# Redesigning an antibody against Protein yippee-like

The target is Protein yippee-like from Trypanozoon: MVQRIRVLHCGVDSYGCGHCGAYFCDKSDVISRNFNGKFGKAYLVSRCFNFYFGPAEEKELMTGKHIVRDAFCSNCDSYFGWTYDFAYEDKERYKVSRFVVERQLLQAIAAGPAAGS

The starting antibody Fv: VH: EVQLQQSGAELVKPGASVKLSCTASGFTSSILSFHWVKQRPEKGLEWIGRIRRRDGDTKYDPKFQDKATITADTSSNTAYLQLSSLTSEDTAVYYCAGLDKFALAYWGQGTTLTVSS VL: DIQMTQSPASLSASVGETVTITCRASGNIGYYFAWYQQKQGKSPQLLVYNVNNLADGVPSRFSGSGSGTQYSLKINSLQPEDFGSYYCQHLYNGYYTFGGGTKLEIK

Predicted starting complex, target first:
């Protein structure tokens, strides 16, 4: 059994789970806002916290074949996006190990005390 | 194909405790969590709670929080439901179900519990 | 705390008819919304996931729809094997809440 470390972040503006508010990533972690999910606009982000993966699936996307996993909030089980495990096309490999988060499924979390405190 | 096999029917006296089991076999890697569901005659399905396979995290419907304890042995793909301080209101069929990335896709056959004085 | 109201509680219909079962939540229901069928004496079975996706092996006469707080299951051209009980389910804040159920009987 692997115990998941709950990550708390209160020093910068961030995104969290739309249902329960668990911290996912900083707003500065957004690499691109030019993605789309099932619920409209989605963001490519460089890292994410407080999540777990579903099973790996091979999918034929508009940009070619990929292996992806859905991502779920570790606090409330809500789906919020996916990650790329593999991209068959070389030009799509910049997405691997990064997350697509569905904007409609997030809430913004305002900065708290400075992170260095 | 995933199969969930539940333990056999139980006849117990009020005030006792009982522990029901549910063992998964087949392609069990698709199961994210084990869920327990109660169904009394003339009543619908009531979600009791779930245990997550990855980290053992549990969540319960508040109505069952003082009645039910869900545990798991991930090495044997087995989940357990312990019910304490049994009364006639606990007489029901108890289902285990397996959550895949979409929904409760896998269901056991049910275990009939009869609490009789 | 989010409550589910499923209606109707019971419904009589004939083979060939079209029926609709509705679930209404007291608050926002997101991505997870499912429908289950339970035939008498059997375990529940998944019919629809994520609002409108049919589970494997489910006939196309079943369809799900909805958004926000109201969701529906439609069964076109009822067949004899469709009679039984139906339950909706949603996920909110870690709770997987079932609706009260609809018993669909032969008229």
């Amino acid at each position: 059994m692997v115990q998941r470390i709950r990550v708390l972040h209160c020093g910068v503006d961030s995104y969290g789970c739309g249902h329960c508010g668990a911290y996912f990533c900083d707003k500065s972690d957004v690499i691109s806002r030019n993605f789309n999910g099932k619920f409209g606009k989605a963001y490519l982000v460089s890292r994410c916290f407080n999540f777990y993966f579903g099973p790996a699936e091979e999918k034929e996307l508009m940009t070619g074949k990929h292996i992806v996993r859905d991502a779920f909030c570790s606090n409330c089980d809500s789906y919020f996006g996916w990650t790329y495990d593999f991209a068959y096309e070389d030009k799509e490999r910049y997405k691997v190990s990064r997350f697509v988060v569905e904007r409609q499924l997030l809430q913004a979390i305002a900065a708290g005390p400075a992170a260095g405190s | 194909e995933v199969q969930l096999q539940q333990s056999g029917a139980e006849l117990v006296k009020p005030g006792a405790s009982v522990k029901l089991s549910c063992t998964a076999s087949g392609f069990t890697s698709s199961i994210l969590s084990f869920h327990w569901v109660k169904q009394r005659p003339e009543k619908g399905l009531e979600w009791i709670g779930r245990i997550r396979r990855r980290d053992g995290d549990t969540k319960y419907d508040p109505k069952f929080q003082d009645k039910a304890t869900i545990t798991a042995d991930t090495s044997s793909n087995t989940a357990y439901l312990q019910l304490s301080s049994l009364t006639s209101e606990d007489t029901a069929v108890y289902y285990c179900a397996g959550l895949d990335k979409f929904a409760l896709a896998y269901w056991g056959q049910g275990t009939t519990l009869t609490v009789s004085s | 705390d989010i409550q589910m109201t499923q209606s109707p509680a019971s419904l009589s219909a004939s083979v060939g008819e079209t029926v609709t079962i509705t679930c209404r939540a007291s608050g926002n229901i997101g991505y997870y919304f499912a429908w289950y069928q339970q035939k008498q004496g059997k375990s529940p079975q998944l019919l629809v996931y994520n609002v409108n996706n049919l589970a494997d092996g489910v006939p196309s006469r079943f369809s799900g729809s909805g958004s926000g707080t109201q969701y529906s299951l439609k069964i076109n051209s009822l067949q004899p094997e469709d009679f039984g009980s139906y339950y909706c389910q949603h996920l909110y804040n870690g709770y997987y809440t079932f609706g009260g159920g609809t018993k669909l009987e032969i008229k």

All structures and changes in binding here are computed predictions, not measurements.

## H:S30E and L:L91D

If we make H:S30E and L:L91D, the antibody is predicted to bind far less strongly. (H: and L: mark its heavy and light chains, numbered sequentially; target residues have no prefix.) H:30, in CDR-H1, makes no lasting contact either way. In CDR-L3, leucine lay against D77, whereas aspartate meets H19 and hydrogen-bonds to it through its backbone. The antibody shifts, losing the H:K101 salt bridge to E57 and the L:Y96 hydrogen bond to D77. We keep the starting design.

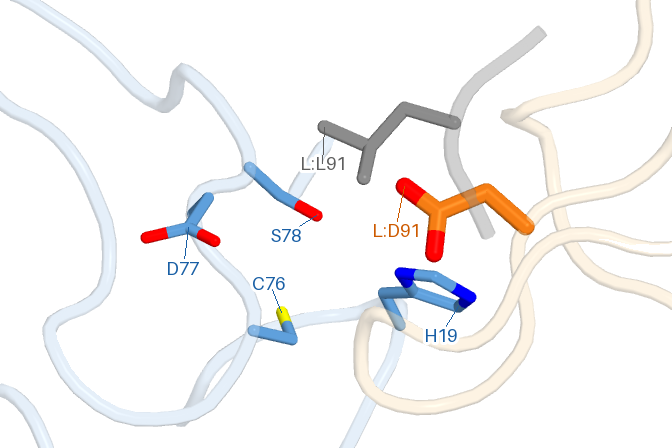
L:L91D near H19 and D77, with the old side chain gray, the new one orange and target residues blue. Dashes in these pictures mark polar contacts in a single prediction; the description keeps to bonds found in a majority of the models.

## H:R50I and L:G30Q

H:R50I with L:G30Q seems to diminish predicted affinity sharply. H:R50, in CDR-H2, formed a salt bridge with D77, which isoleucine cannot do, while L:G30 in CDR-L1 only grazed H19. The variant has no reliable pose, so the lost charge is only a suspect. We drop both.

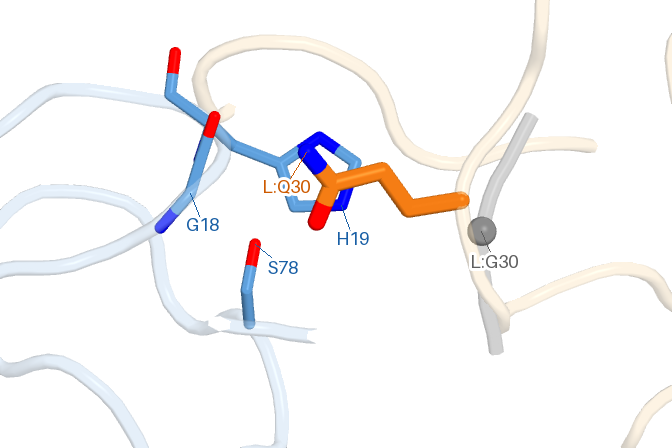
L:G30Q near G18, H19 and S78, overlaid on the earlier pose.

## H:G56Y, H:K59H and H:K101L

Together, H:G56Y, H:K59H and H:K101L probably impair binding severely, by our prediction. In CDR-H2, H:G56 had no stable contact and H:K59 hydrogen-bonded to the N75 backbone. In CDR-H3, H:K101 lay on F72 and paired with E57. Losing the lysines may hurt, but the new pose is too uncertain to tell. None is kept.

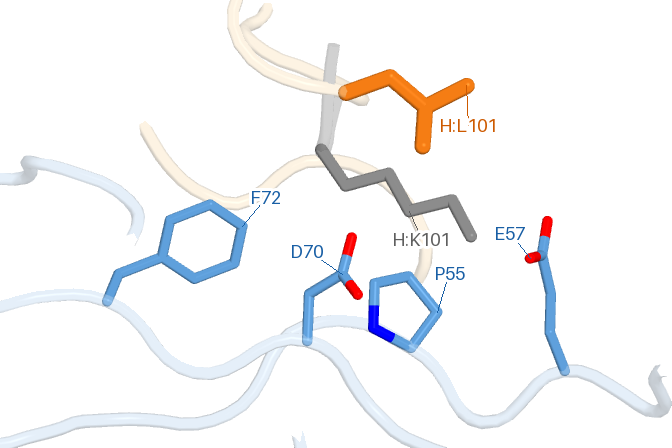
H:K101L near E57, D70 and F72, overlaid on the earlier pose.

## H:R54K and L:Y96M

Judged against the best design so far, the H:R54K, L:Y96M variant's predicted hold is looser. Lysine in CDR-H2 rests on V2, where arginine rested on Y52. Methionine in CDR-L3 lacks the hydroxyl for tyrosine's hydrogen bond to D77. Either loss could matter, and we keep neither replacement.

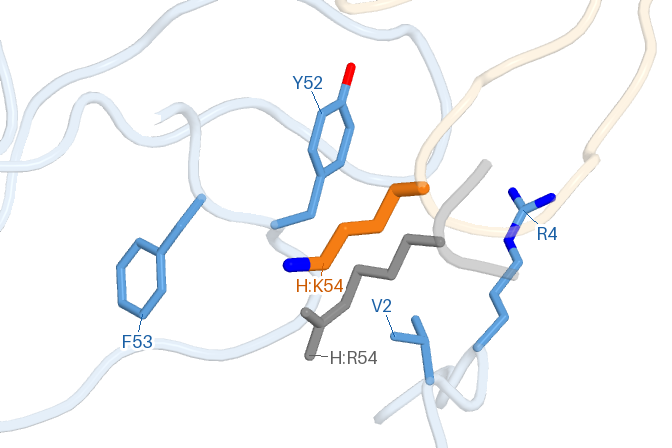
H:R54K near V2, R4 and Y52.

## H:D55Y and L:Y96H

Consider H:D55Y with L:Y96H. Predicted affinity is greatly lowered. The CDR-H2 aspartate only brushed V2 and R4, while L:Y96 bonded to D77. With no trustworthy pose, we cannot separate added bulk from a disturbed bond. The starting design stands.

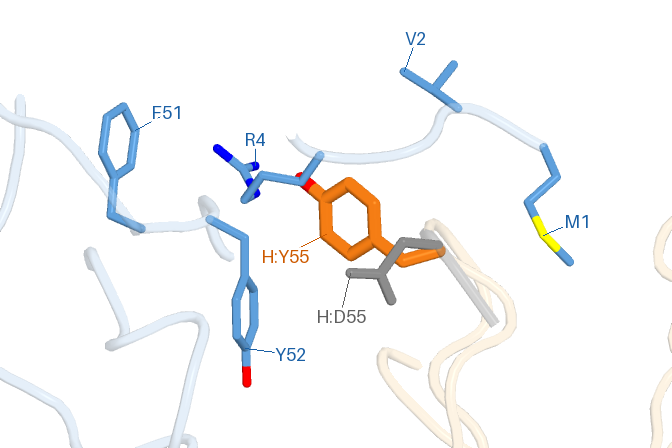
H:D55Y near V2, R4 and Y52, overlaid on the earlier pose.

## H:S29E, H:S33N and L:L91D

All told, the H:S29E, H:S33N, L:L91D variant is predicted to bind more strongly. Two previously idle CDR-H1 positions engage: H:E29 lies against P55, and the H:N33 amide hydrogen-bonds to D77. L:D91 again moves to H19, and the shifted pose lets H:D57 pair with R4. The bonds lost in our first design are lost here too, so the CDR-H1 contacts plausibly help make the difference. This becomes the best design so far.

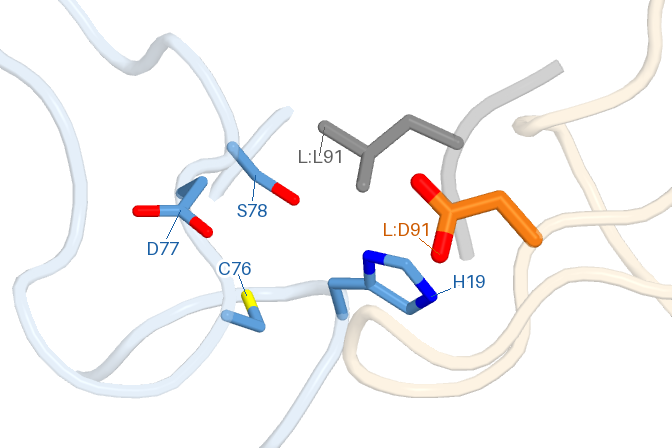
L:L91D near H19, C76, D77 and S78.

## H:R50E, L:Y31R and L:Y95D

If we introduce H:R50E, L:Y31R and L:Y95D, we expect far weaker binding. Glutamate puts a negative charge where arginine paired with D77, which may well repel it. L:Y31 in CDR-L1 had rested on F39, and L:Y95 in CDR-L3 had skimmed R4. No dependable pose emerges, and we discard all three.

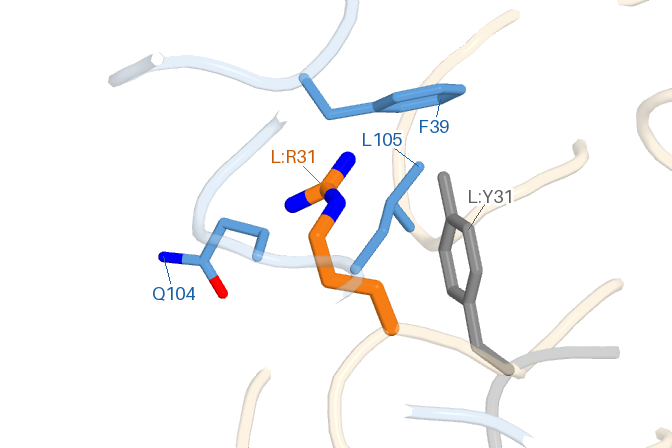
L:Y31R near F39, Q104 and L105.

## H:E29H, H:K59R and L:N53D

H:E29H, H:K59R and L:N53D together seem to diminish computed affinity. Histidine keeps little of glutamate's contact with P55. Yet H:R59 retains the N75 backbone bond and bonds further to N75, while L:D53 in CDR-L2 gains a salt bridge to K38. The fading P55 contact may outweigh those gains. Nothing carries forward.

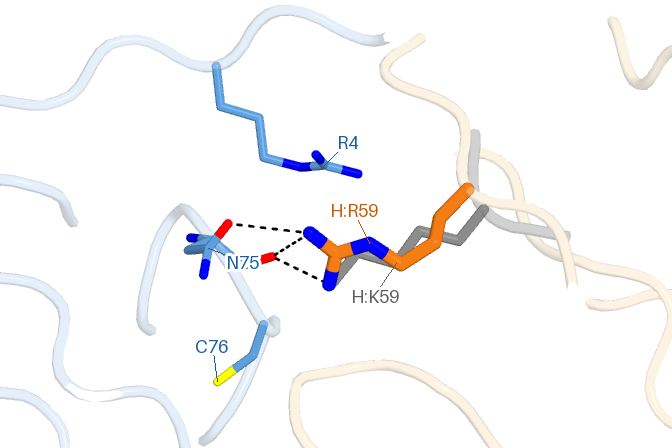
H:K59R near R4, N75 and C76.

## L:Y31R and L:Y32N

L:Y31R with L:Y32N probably impairs binding in the model. Position L:31 exchanges F39 for Q104. Its CDR-L1 neighbour stays on H19 and gains a hydrogen bond to S78, but L:N93 leaves C20. Perhaps polar groups cannot replace the broad surfaces of these rings. We keep the tyrosines.

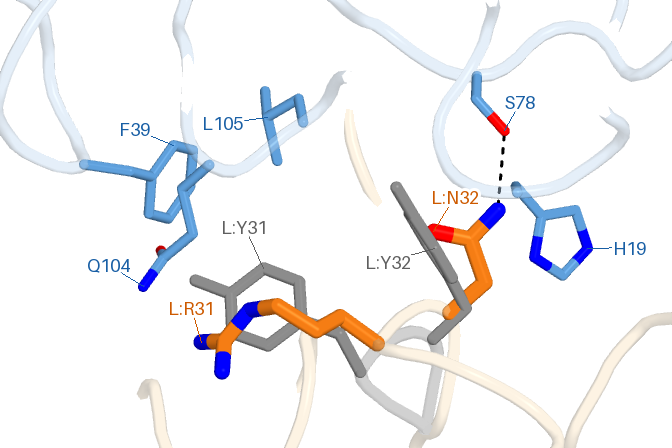
L:Y32N and L:Y31R near H19, F39, S78 and Q104.

## H:T28V and H:R54V

Against the best design so far, the H:T28V, H:R54V variant's modelled hold is firmer. H:28, in CDR-H1, makes no steady contact before or after. H:V54 stays on Y52, as arginine did and lysine did not, and H:R52 now packs against S74. A compact, uncharged side chain may suit the Y52 ring, though neither replacement is tested alone. Both carry forward.

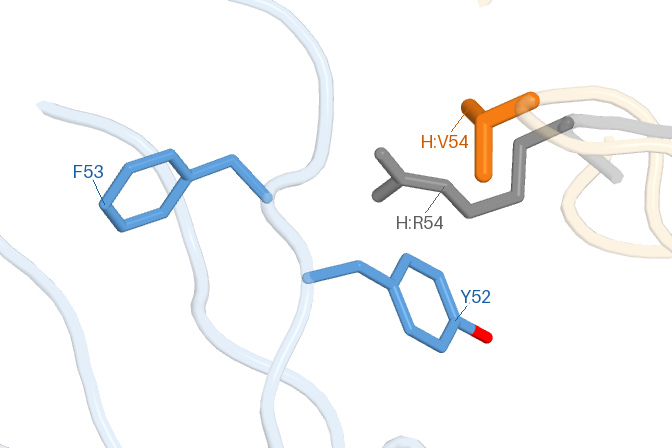
H:R54V near Y52 and F53.

## H:E29D, H:R50Q and L:N93I

Consider H:E29D, H:R50Q and L:N93I. Expected affinity is lowered a great deal. H:D29 still meets P55, and L:I93 in CDR-L3 preserves its backbone bond to H19 and its contact with C20. Neutral H:Q50, however, scarcely reaches D77, and contacts with R4 also fall away. The missing salt bridge is the likeliest cause, fitting the other H:R50 replacements. We reject the set.

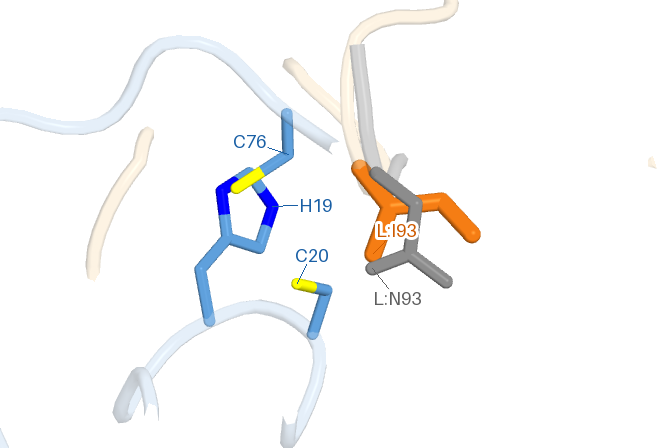
L:N93I near H19, C20 and C76.

## H:L99K and L:N53D

All told, the H:L99K, L:N53D variant is computed to bind more strongly. In CDR-H3, leucine hardly reached D77; lysine hydrogen-bonds to its backbone and brings positive charge near this acidic residue. L:53 has no steady contact either way, so the lysine is the likelier contributor. Meanwhile CDR-H2 trades contacts with R4 for V2, and L:Y31 meets L105. This is now the best design so far.

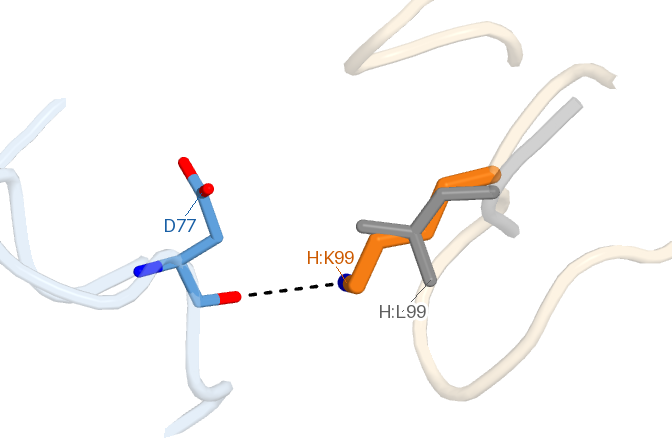
H:L99K near D77.

## H:S30E and L:N93V

If we make H:S30E and L:N93V, the antibody is predicted to bind about as strongly. H:30 remains uninvolved. Valine keeps the C20 contact, adds packing on H19 and preserves the hydrogen bond to H19, which comes from the antibody's backbone and needs no asparagine. We adopt neither.

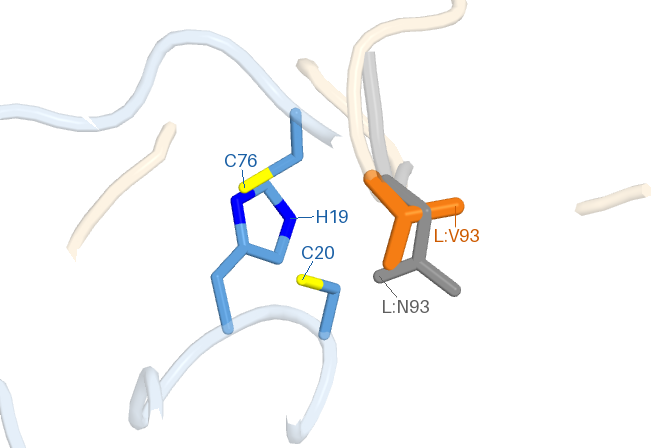
L:N93V near H19, C20 and C76.

## H:F34I and L:N52D

H:F34I with L:N52D seems to leave predicted affinity intact. Neither position, in CDR-H1 and CDR-L2 respectively, holds the target before or after, which may explain the tolerance. The best design so far stands.

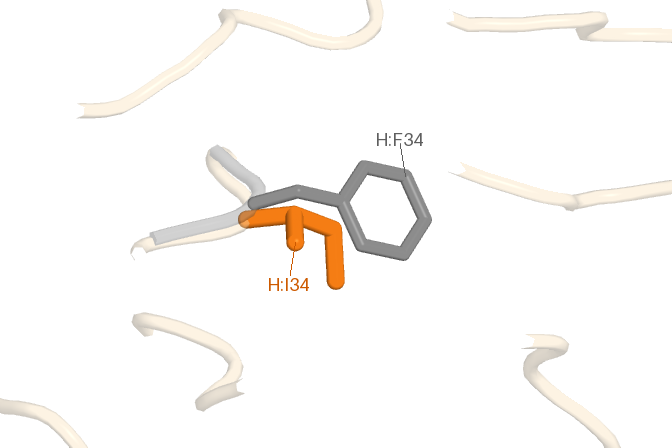
H:F34I, with no target residue close enough to draw.

## H:E29F, L:Y31F and L:D91W

H:E29F, L:Y31F and L:D91W probably impair binding, according to the calculation. H:F29 still covers P55, and L:F31 adds F39 to its L105 contact. But L:W91 keeps only the backbone bond to H19, H:K99 loses D77, and L:N93 leaves C20. Tryptophan's bulk may unsettle this patch. We keep none.

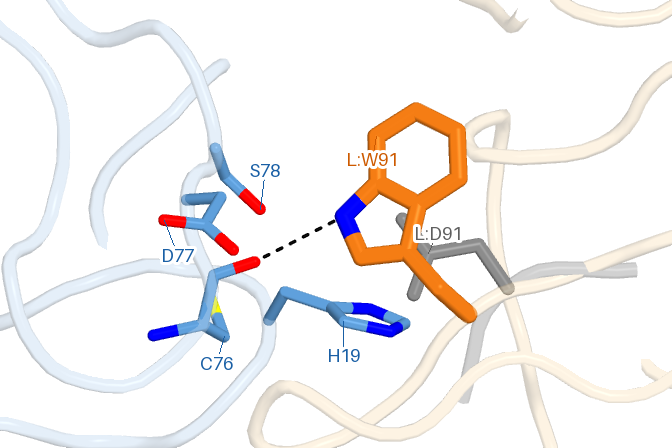
L:D91W near H19, C76, D77 and S78.

## H:S30E, H:F34I and L:N93V

Judged against the best design so far, the H:S30E, H:F34I, L:N93V variant's predicted hold is neither firmer nor looser. The heavy-chain positions stay out of contact, and valine again meets H19 and C20. Recombining these tolerated replacements gives no reason to adopt them.

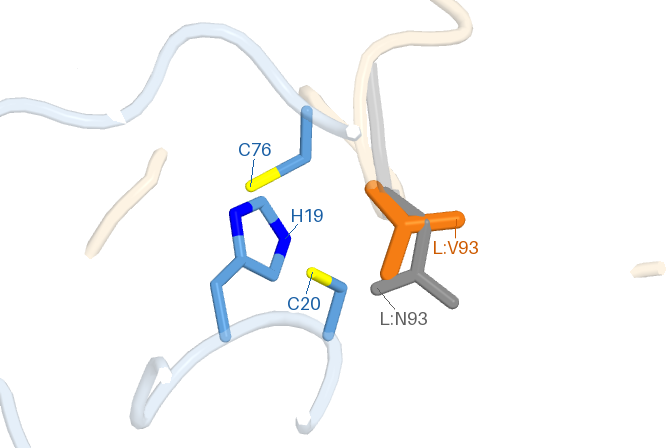
L:N93V beside H19, C20 and C76.

## H:K59E and L:D53E

Consider H:K59E with L:D53E. Predicted affinity is lowered. H:E59 loses the hydrogen bond to N75, as glutamate cannot donate to a backbone carbonyl. The longer L:E53 reaches K38 for a salt bridge, apparently without compensating. Both are set aside.

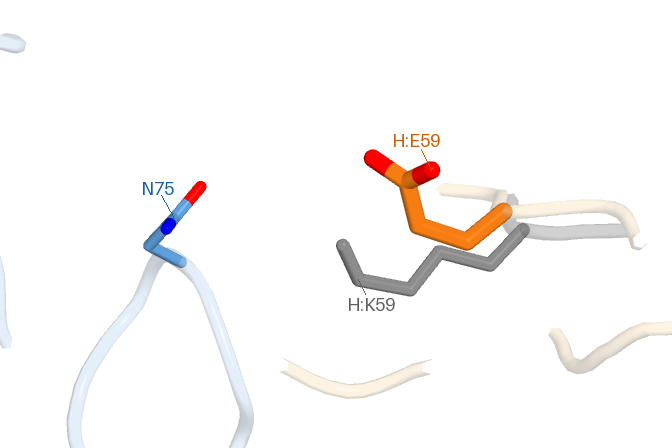
H:K59E near N75.

## The resulting antibody

The best design overall carries H:T28V, H:S29E, H:S33N, H:R54V, H:L99K, L:N53D and L:L91D. It has a confidently modelled interface and is predicted to bind far more strongly than the starting design.

Its sequence: VH: EVQLQQSGAELVKPGASVKLSCTASGFVESILNFHWVKQRPEKGLEWIGRIRRVDGDTKYDPKFQDKATITADTSSNTAYLQLSSLTSEDTAVYYCAGKDKFALAYWGQGTTLTVSS VL: DIQMTQSPASLSASVGETVTITCRASGNIGYYFAWYQQKQGKSPQLLVYNVNDLADGVPSRFSGSGSGTQYSLKINSLQPEDFGSYYCQHDYNGYYTFGGGTKLEIK

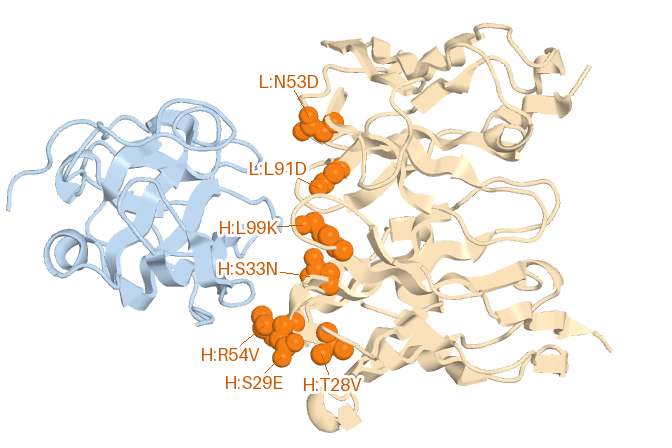
The whole final complex, with the target pale blue, the antibody pale orange and changed side chains as orange spheres.

## What this target wants

The predictions favor positive charges and hydrogen-bond donors around the S74 to D77 loop. H:R50 and H:R52 pair with D77, while H:R52, H:K59 and H:K99 bond to the backbones of S74, N75 and D77 respectively. Nearby, H:K101 pairs with D70.

Around that polar centre, they favor nonpolar packing: H:L32 and compact H:V54 on Y52, H:F27 and H:E29 on P55, and H:F102 on F39 and Y79. The light chain meets H19 through the L:Y32 ring and the backbones of L:D91 and L:N93, with valine also tolerated at L:93.

Although replacements always come in groups here, the predictions argue against removing H:R50, making H:59 acidic, putting tryptophan at L:91, or swapping the CDR-L1 tyrosines for polar residues. Nor do they favor chasing K38: both designs that gain a salt bridge to it from L:53 are predicted to bind less well.